# Reading a minibinder interface on PduA

The surface this binder covers runs across several strands of the target, over a loop and onto a helix, mixing hydrophobic side chains with charged ones. The target is PduA, a shell protein of the propanediol utilization microcompartment in the Klebsiella/Raoultella group, and the binder is a helical protein of 63 residues.

Target sequence: MKSLGVIETRGLVAAVQAVDAACKSAGVSCIGYRKVGSGLVSVCFEGEISAIHTAIERGVAVAALIDPQVKSLTIARPERSVVDALSTLKGRPPRAERCRAA

Starting binder: MSEAEARARLERLFAENPKYRRIAEEVMNLSPEQLEILRNMLRGKPGIARVISNLIAIKRAQQ

In silico complex, binder last:
């Protein structure tokens, strides 16, 4: 069972840094991102629960240097329809969505 | 507004589709602030968004 993590930042720069740090620190995949209005960007990750915790911790720590109001959440056992909804987010992904999956 | 009203609305949603109860249980531990983050990402899924809105109302009534 894969878990989800979400990081919300004010501004795309913080979101890109969060994705980069999260993906480099643990075995998670960025499955989507969304500009959610008012300058806020949310990025979503999928992975094992322990990897999600590590990735969120590192992504938030890096993002906080740019956006001190960075926020996050984790869903340990997400319903499939929630996963599907978040993995089909529309909008242009941040540049760090190109970070290498391997 | 009232916790009892929000819980009644949730029970109606649970009756409409059993997945809504599973979703509510999975995200019940999140704060109202975290639930708002999740709801904002789910604007294309109004049923799920309604579950989350009622959970937010319940948690705010308890605070």
């Amino acid at each position: 069972m894969k878990s989800l993590g979400v990081i919300e930042t004010r501004g795309l720069v913080a979101a890109v840094q969060a994705v980069d740090a999260a993906c480099k620190s643990a075995g998670v995949s960025c499955i989507g991102y969304r500009k959610v209005g008012s300058g806020l960007v949310s990025v979503c990750f999928e992975g094992e629960i322990s990897a999600i915790h590590t990735a969120i911790e590192r992504g938030v720590a890096v993002a906080a240097l740019i956006d001190p109001q960075v926020k996050s959440l984790t869903i340990a056992r997400p319903e499939r329809s929630v996963v599907d909804a978040l993995s089909t987010l529309k909008g242009r992904p941040p540049r760090a969505e190109r970070c290498r999956a391997a | 507004m009232s916790e009892a009203e929000a819980r009644a609305r949730l029970e109606r949603l649970f009756a409409e589709n059993p997945k809504y109860r599973r979703i509510a249980e999975e995200v019940m531990n999140l704060s109202p602030e975290q639930l708002e983050i999740l709801r904002n990402m789910l604007r294309g899924k109004p049923g799920i968004a309604r579950v989350i809105s009622n959970l937010i109302a319940i948690k705010r009534a308890q605070q």

All structures and binding changes here come from computer prediction, not from laboratory measurement. Each design makes one or two replacements in the reference, meaning the best binder so far, which at first is the starting sequence.

## 1. E26W

Q: What happens when E26, in the binder's second helix, becomes tryptophan?

A: Predicted binding is much weaker. The glutamate lies against target I75, P78 and E79 and hydrogen-bonds to the backbone of E79. Tryptophan adds contact with target R77 and V82, and its hydrogen bond goes to the R77 backbone instead. Elsewhere some contacts form, but binder K19 leaves target S81, binder V27 leaves target I75, and binder Q34 loses its bond to the target S72 backbone. The large ring probably finds room by shifting the binder.

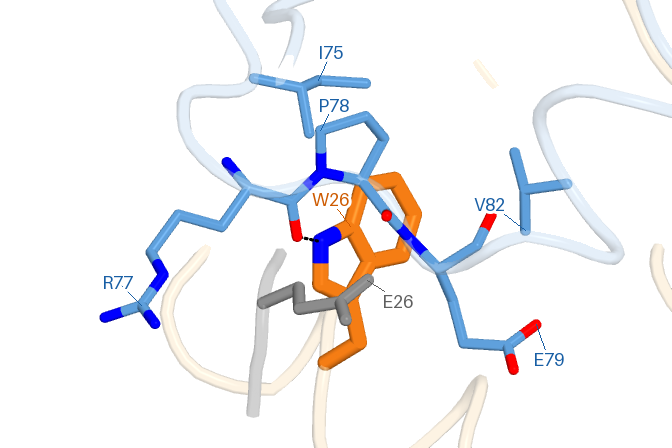
E26W beside target I75, R77, P78, E79 and V82, with the old side chain gray, the new one orange and target residues blue. Each close-up shows one of several predicted models, with close polar atoms joined by dashes; the discussion ignores those that don't recur across predictions.

## 2. R22Q

Q: How does glutamine compare with arginine at position 22, one turn earlier in that helix?

A: It gives weaker predicted binding. Arginine forms a salt bridge with target E79, whereas neutral glutamine only rests against it. Binder K19 also comes to touch E79, but this apparently does not make up for the lost charge pair.

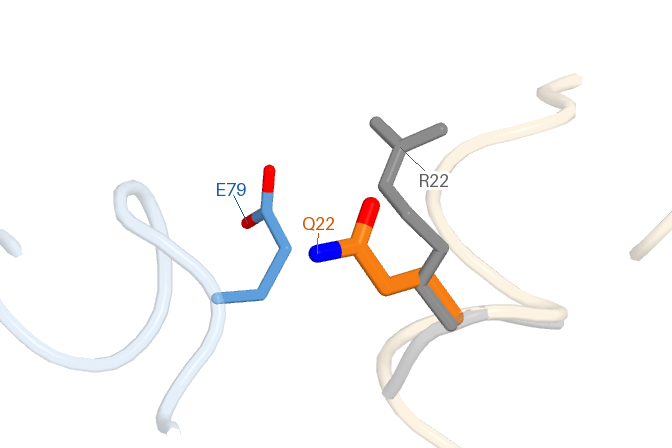
R22Q next to target E79.

## 3. I37V

Q: What follows from shortening I37, in the binder's third helix, to valine?

A: Predicted binding is stronger, and this design becomes the reference. Valine meets the same target strand residues as isoleucine: E8, K71 and L73. The gains are nearby, where binder L38 reaches target L86 and binder N40 hydrogen-bonds to target E8. Removing one carbon while keeping a branched, nonpolar shape may let the helix settle more snugly.

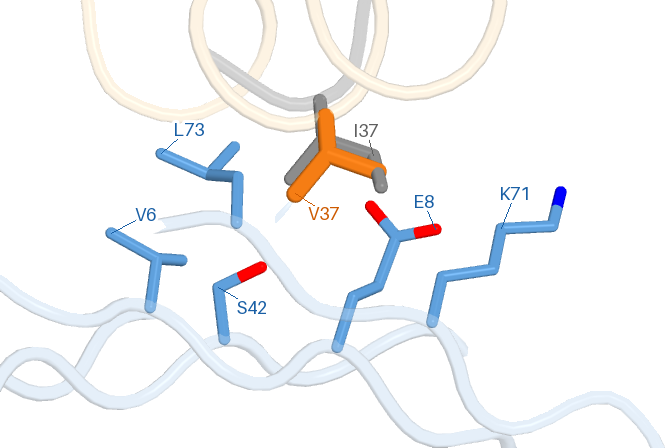
I37V among target V6, E8, S42, K71 and L73.

## 4. Q34M/I48K

Q: What is the effect of pairing Q34M in the third helix with I48K in the fourth?

A: Predicted binding is far weaker, and the model cannot place the binder reliably. In the reference, Q34 hydrogen-bonds to the target S72 backbone and touches target L73, while I48 covers target S81 and V82. Methionine lacks glutamine's amide, and lysine brings a charge to a partly hydrophobic contact. Either or both could be responsible.

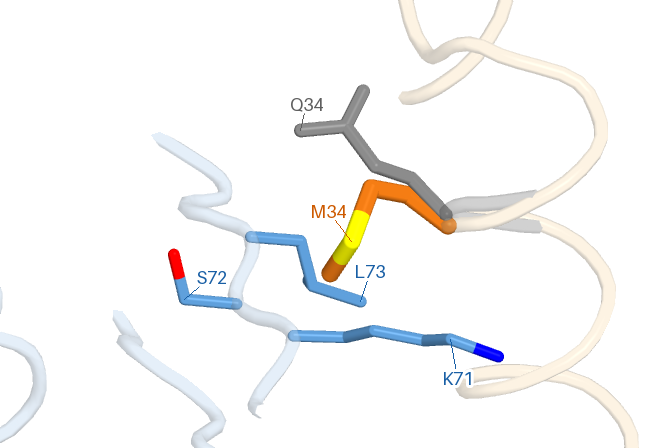
Q34M near target K71, S72 and L73, with the variant laid onto the earlier design's pose.

## 5. R22N/M41L

Q: How does the binder fare with R22N plus M41L, near the end of the third helix?

A: The pair makes predicted binding much weaker. Short asparagine hardly reaches target E79, so the salt bridge goes. M41 lies on target V6, S42, C44 and L86, with a backbone hydrogen bond to target R34. Leucine gives up C44 and that bond while picking up target L89, and the recent gains at binder L38 and N40 vanish. A branched side chain may fit here less well than flexible methionine, though its effect cannot be separated from that of R22N.

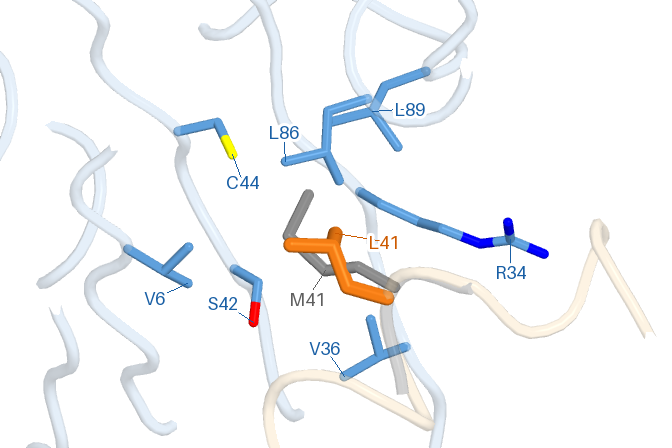
M41L among target V6, R34, V36, S42, C44, L86 and L89.

## 6. E26K

Q: What does reversing the charge at binder position 26 do?

A: Predicted binding becomes weaker. Lysine hydrogen-bonds to the target R77 backbone, but gives up glutamate's packing against target P78 and E79 and its bond to the E79 backbone. It seems to fit this loop less closely, and a positive charge near R77 may also be unwelcome.

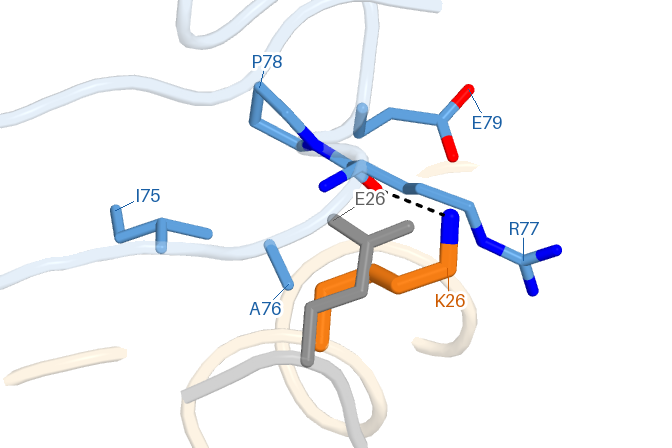
E26K along the target stretch from I75 to E79.

## 7. I23M

Q: How does methionine serve in place of I23, in the second helix?

A: Much weaker binding is predicted. Both side chains touch target E79 and V82, and the only contact lost is between binder L38 and target L86. That hardly explains so large a drop. Possibly the stiffer, branched isoleucine helps hold the binder's helices in position.

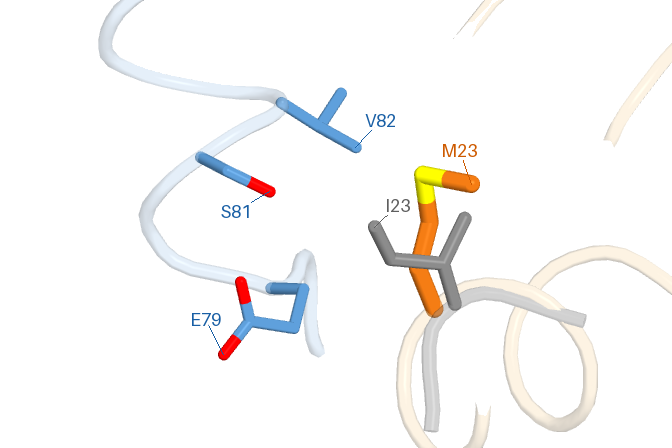
I23M beside target E79, S81 and V82.

## 8. R22H

Q: What happens with histidine at binder position 22?

A: The prediction is for weaker binding. Histidine is shorter than arginine and mostly uncharged at neutral pH, and it only grazes target E79. As with glutamine, the likely cost is losing the salt bridge without gaining a comparable interaction.

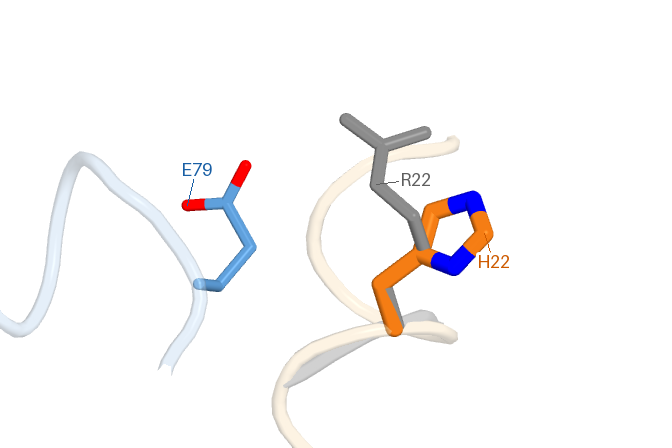
R22H next to target E79.

## 9. V37H

Q: And what about histidine in place of binder V37?

A: Predicted binding is far weaker, with no trustworthy arrangement of the complex. Valine sits against target E8, K71 and L73. Since even isoleucine does less well there, a broad, polar ring is plausibly a poor match for the space.

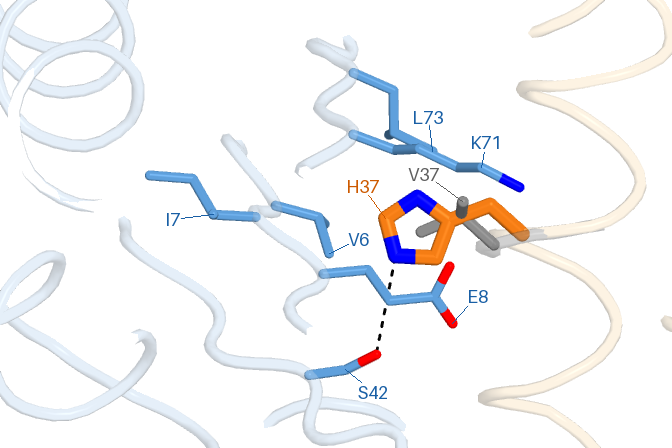
V37H among target V6, I7, E8, S42, K71 and L73.

## 10. L38F

Q: What comes of replacing L38, in the third helix, with phenylalanine?

A: This design has much weaker predicted binding. Leucine rests on hydrophobic target I75 and L86. Phenylalanine keeps those partners and adds target V82, while binder K19 loses touch with target S81. The chemistry matches the patch, so shape is the likelier problem: the rigid ring may nudge the rest of the binder out of place.

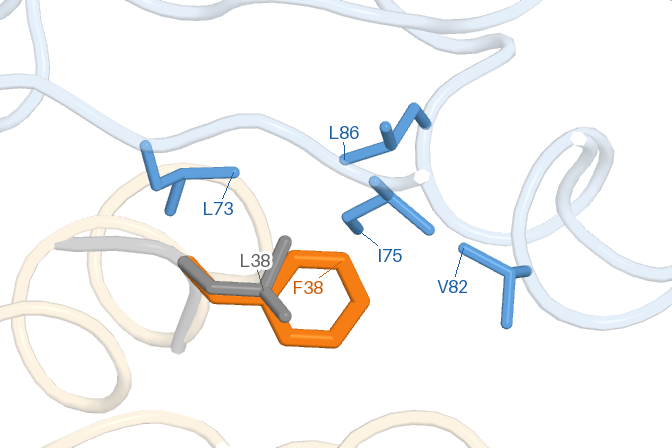
L38F against target L73, I75, V82 and L86.

## 11. K19D

Q: How does the binder respond when K19, in the second helix, becomes aspartate?

A: Its predicted binding is weaker. Lysine's contact with target S81 disappears, and aspartate puts a negative charge close to target E79. Repulsion between the acids is a reasonable explanation, along with the shorter reach.

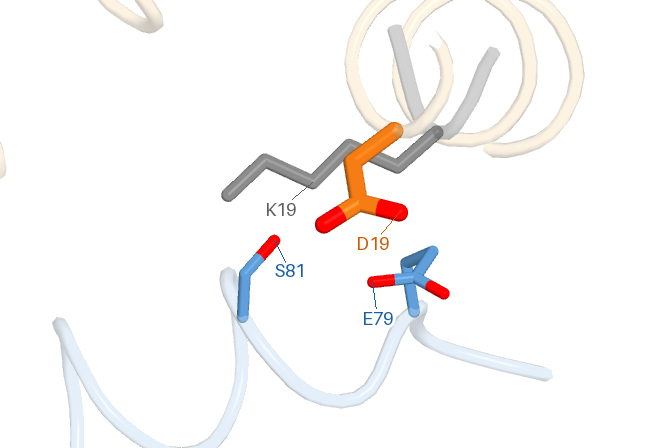
K19D near target E79 and S81.

## 12. E26Q

Q: What happens if binder E26 trades its acid for an amide?

A: Predicted binding comes out weaker. Glutamine keeps the packing on target P78 and E79 and a hydrogen bond to the E79 backbone, and even adds a bond to the target R77 backbone. These contacts do not account for the decline. The negative charge itself may help, perhaps through attraction to R77, although no salt bridge is modelled.

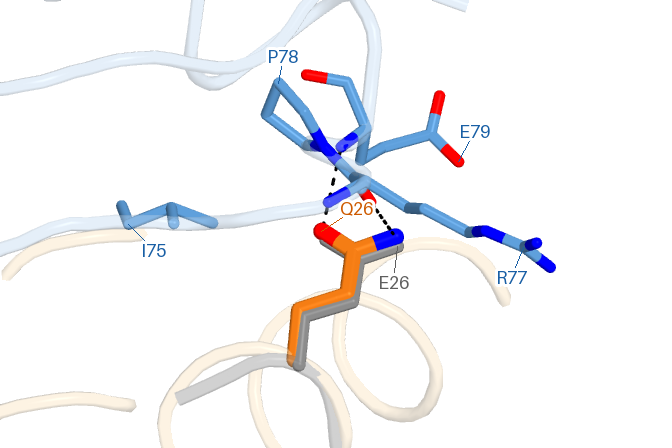
E26Q beside target I75, R77, P78 and E79.

## 13. R22Y/L42I

Q: What results from combining R22Y with L42I, in the loop after the third helix?

A: Predicted binding is stronger, so both replacements join I37V in the reference. Tyrosine gives up the salt bridge but lies against target E79 and hydrogen-bonds to the target R77 backbone. At position 42, contact moves from target L86 to A85.

The neighbours adjust too. Binder K19 now hydrogen-bonds to target S81, binder E26 leaves target P78 and moves its backbone bond from E79 to R77, and binder M41 reaches target G32. A ring tipped with a hydroxyl may offer the mix of packing and reach that glutamine and histidine lack, but neither replacement is tested alone, so the credit belongs to the pair.

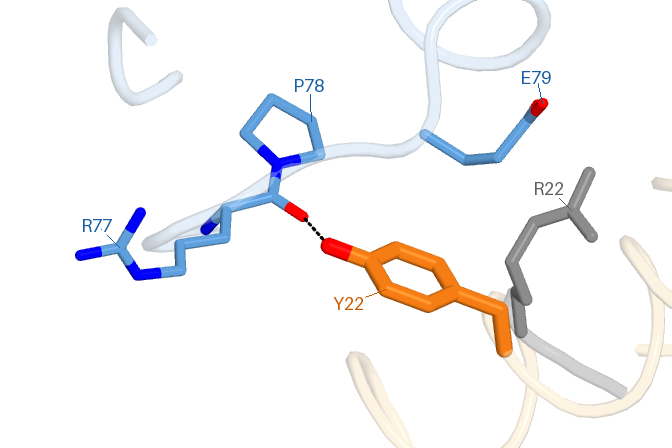
R22Y beside target R77, P78 and E79.

## 14. K19R/R43Q

Q: How does K19R perform together with the loop replacement R43Q?

A: Together they give much weaker predicted binding. Arginine 19 gains a salt bridge to target E79 but lacks lysine's hydrogen bond to target S81. Glutamine 43 removes a positive charge from beside target R34, yet also loses most of the packing against it, and binder M41 loses its backbone bond to R34. The charges look better matched, so the lost bonds and packing may matter more. Which replacement costs most is unresolved.

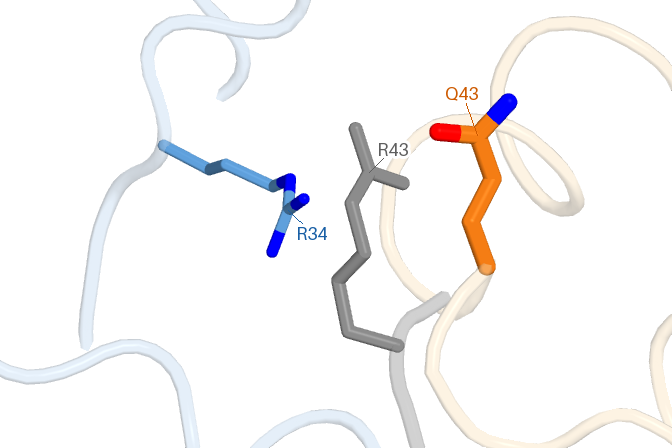
R43Q next to target R34, with the old binder laid onto the new pose.

## 15. Y22W/I48A

Q: What happens when binder Y22 grows to tryptophan and I48 shrinks to alanine?

A: Predicted binding is far weaker, and the binder's position becomes uncertain. Tryptophan lacks the hydroxyl that probably makes tyrosine's bond to the target R77 backbone. Alanine removes most of the side chain covering target S81 and V82. Both designs that replace I48 lose a reliable placement, but each carries another change, so its importance is only suggested.

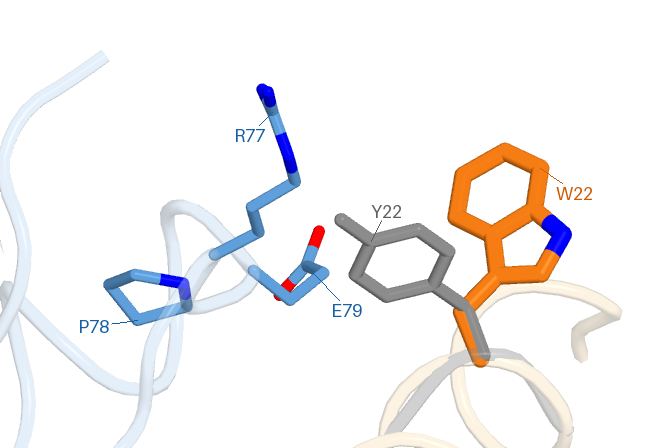
Y22W near target R77, P78 and E79, with the variant laid onto the earlier design's pose.

## 16. E26D/L30I

Q: What do E26D and L30I, in the loop after the second helix, do in combination?

A: They leave predicted binding much weaker. Aspartate keeps the charge but bonds to the target E79 backbone instead of engaging R77. Leucine 30 sits on target L73, whereas isoleucine only brushes L73 and T74. Binder Y22 also loses its hold on target R77 and E79, and binder K19 its bond to target S81. Reach and branching appear to matter even between similar residues, though the two effects are entangled.

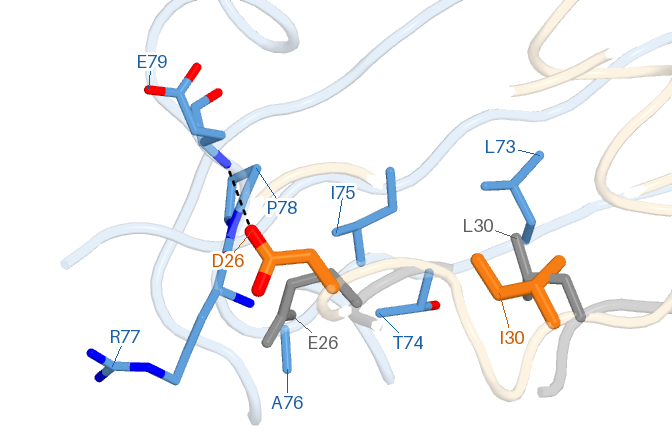
E26D/L30I along the target stretch from L73 to E79.

## 17. V37N/N40K

Q: How does the third helix take to V37N and N40K?

A: Predicted binding turns much weaker. Lysine 40 makes a salt bridge with target E8 and packs against target V36, both of which asparagine scarcely touches in this reference. However, polar asparagine 37 loses target K71, and binder M41 slips from target G32, Y33 and V43 while picking up V6. One or both replacements seem to disturb the helix's seating by more than the salt bridge repays.

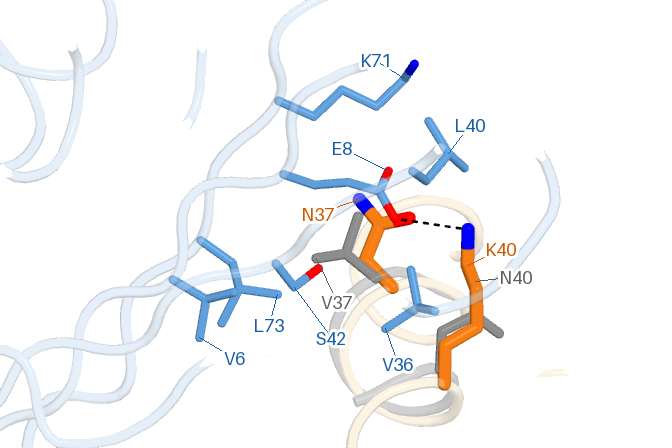
V37N/N40K among target V6, E8, V36, L40, S42, K71 and L73.

## 18. Q34A

Q: What is the effect of cutting binder Q34 back to alanine?

A: Predicted binding is far weaker, and no dependable pose emerges. Alanine can neither make glutamine's side-chain hydrogen bond to the target S72 backbone nor reach as far toward target L73. With no second replacement involved, this points to Q34 as an anchor on the strand.

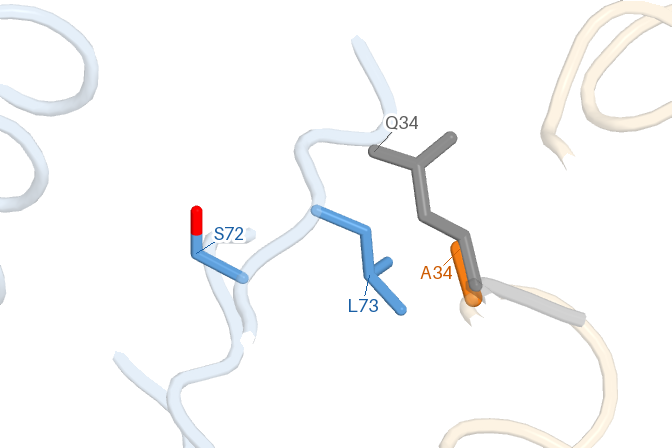
Q34A near target S72 and L73, with the variant laid onto the earlier design's pose.

## The resulting binder

The best binder overall is design 13, which carries R22Y/I37V/L42I. Its predicted binding is much stronger than that of the starting sequence, and its interface is modelled with confidence.

Final binder: MSEAEARARLERLFAENPKYRYIAEEVMNLSPEQLEVLRNMIRGKPGIARVISNLIAIKRAQQ

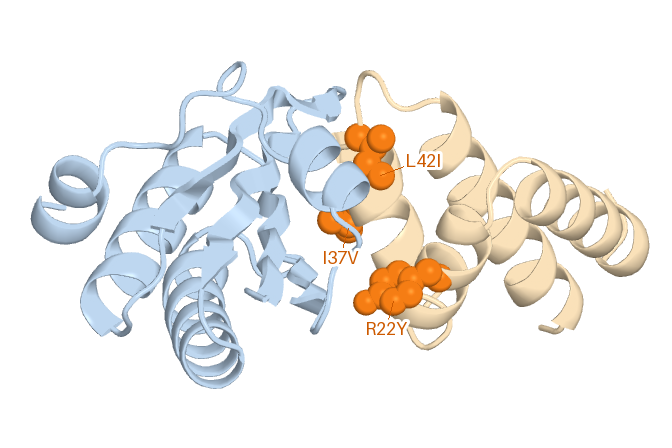
The whole final complex, with the target pale blue, the binder pale orange and the side chains that differ from the start as orange spheres.

## What PduA wants from a binder

On the target's strands, the predictions favor glutamine at binder position 34 to bond with the S72 backbone, and a small, nonpolar valine at 37 against E8, K71 and L73. Binder M41 spreads over target G32 to R34 and S42 to C44, and is worth keeping, though it is only replaced as part of a pair.

Across the hydrophobic patch of target L73, I75, V82 and L86, the predictions favor aliphatic side chains of the right shape, notably binder I23 and L38. Binder V27, L30 and I48 complete that cover, with less direct evidence for each.

Around target R77 to S81, the favored set is lysine at binder position 19, glutamate at 26 and tyrosine at 22, the last in company with isoleucine at 42 against target A85.

The predictions argue against bulky rings at binder positions 26, 37 and 38, methionine at 23, an acid at 19, and removing the charge at 26 or the amide at 34. Extra contacts and new salt bridges are no guarantee: here they repeatedly accompany weaker predicted binding when the surrounding fit is disturbed.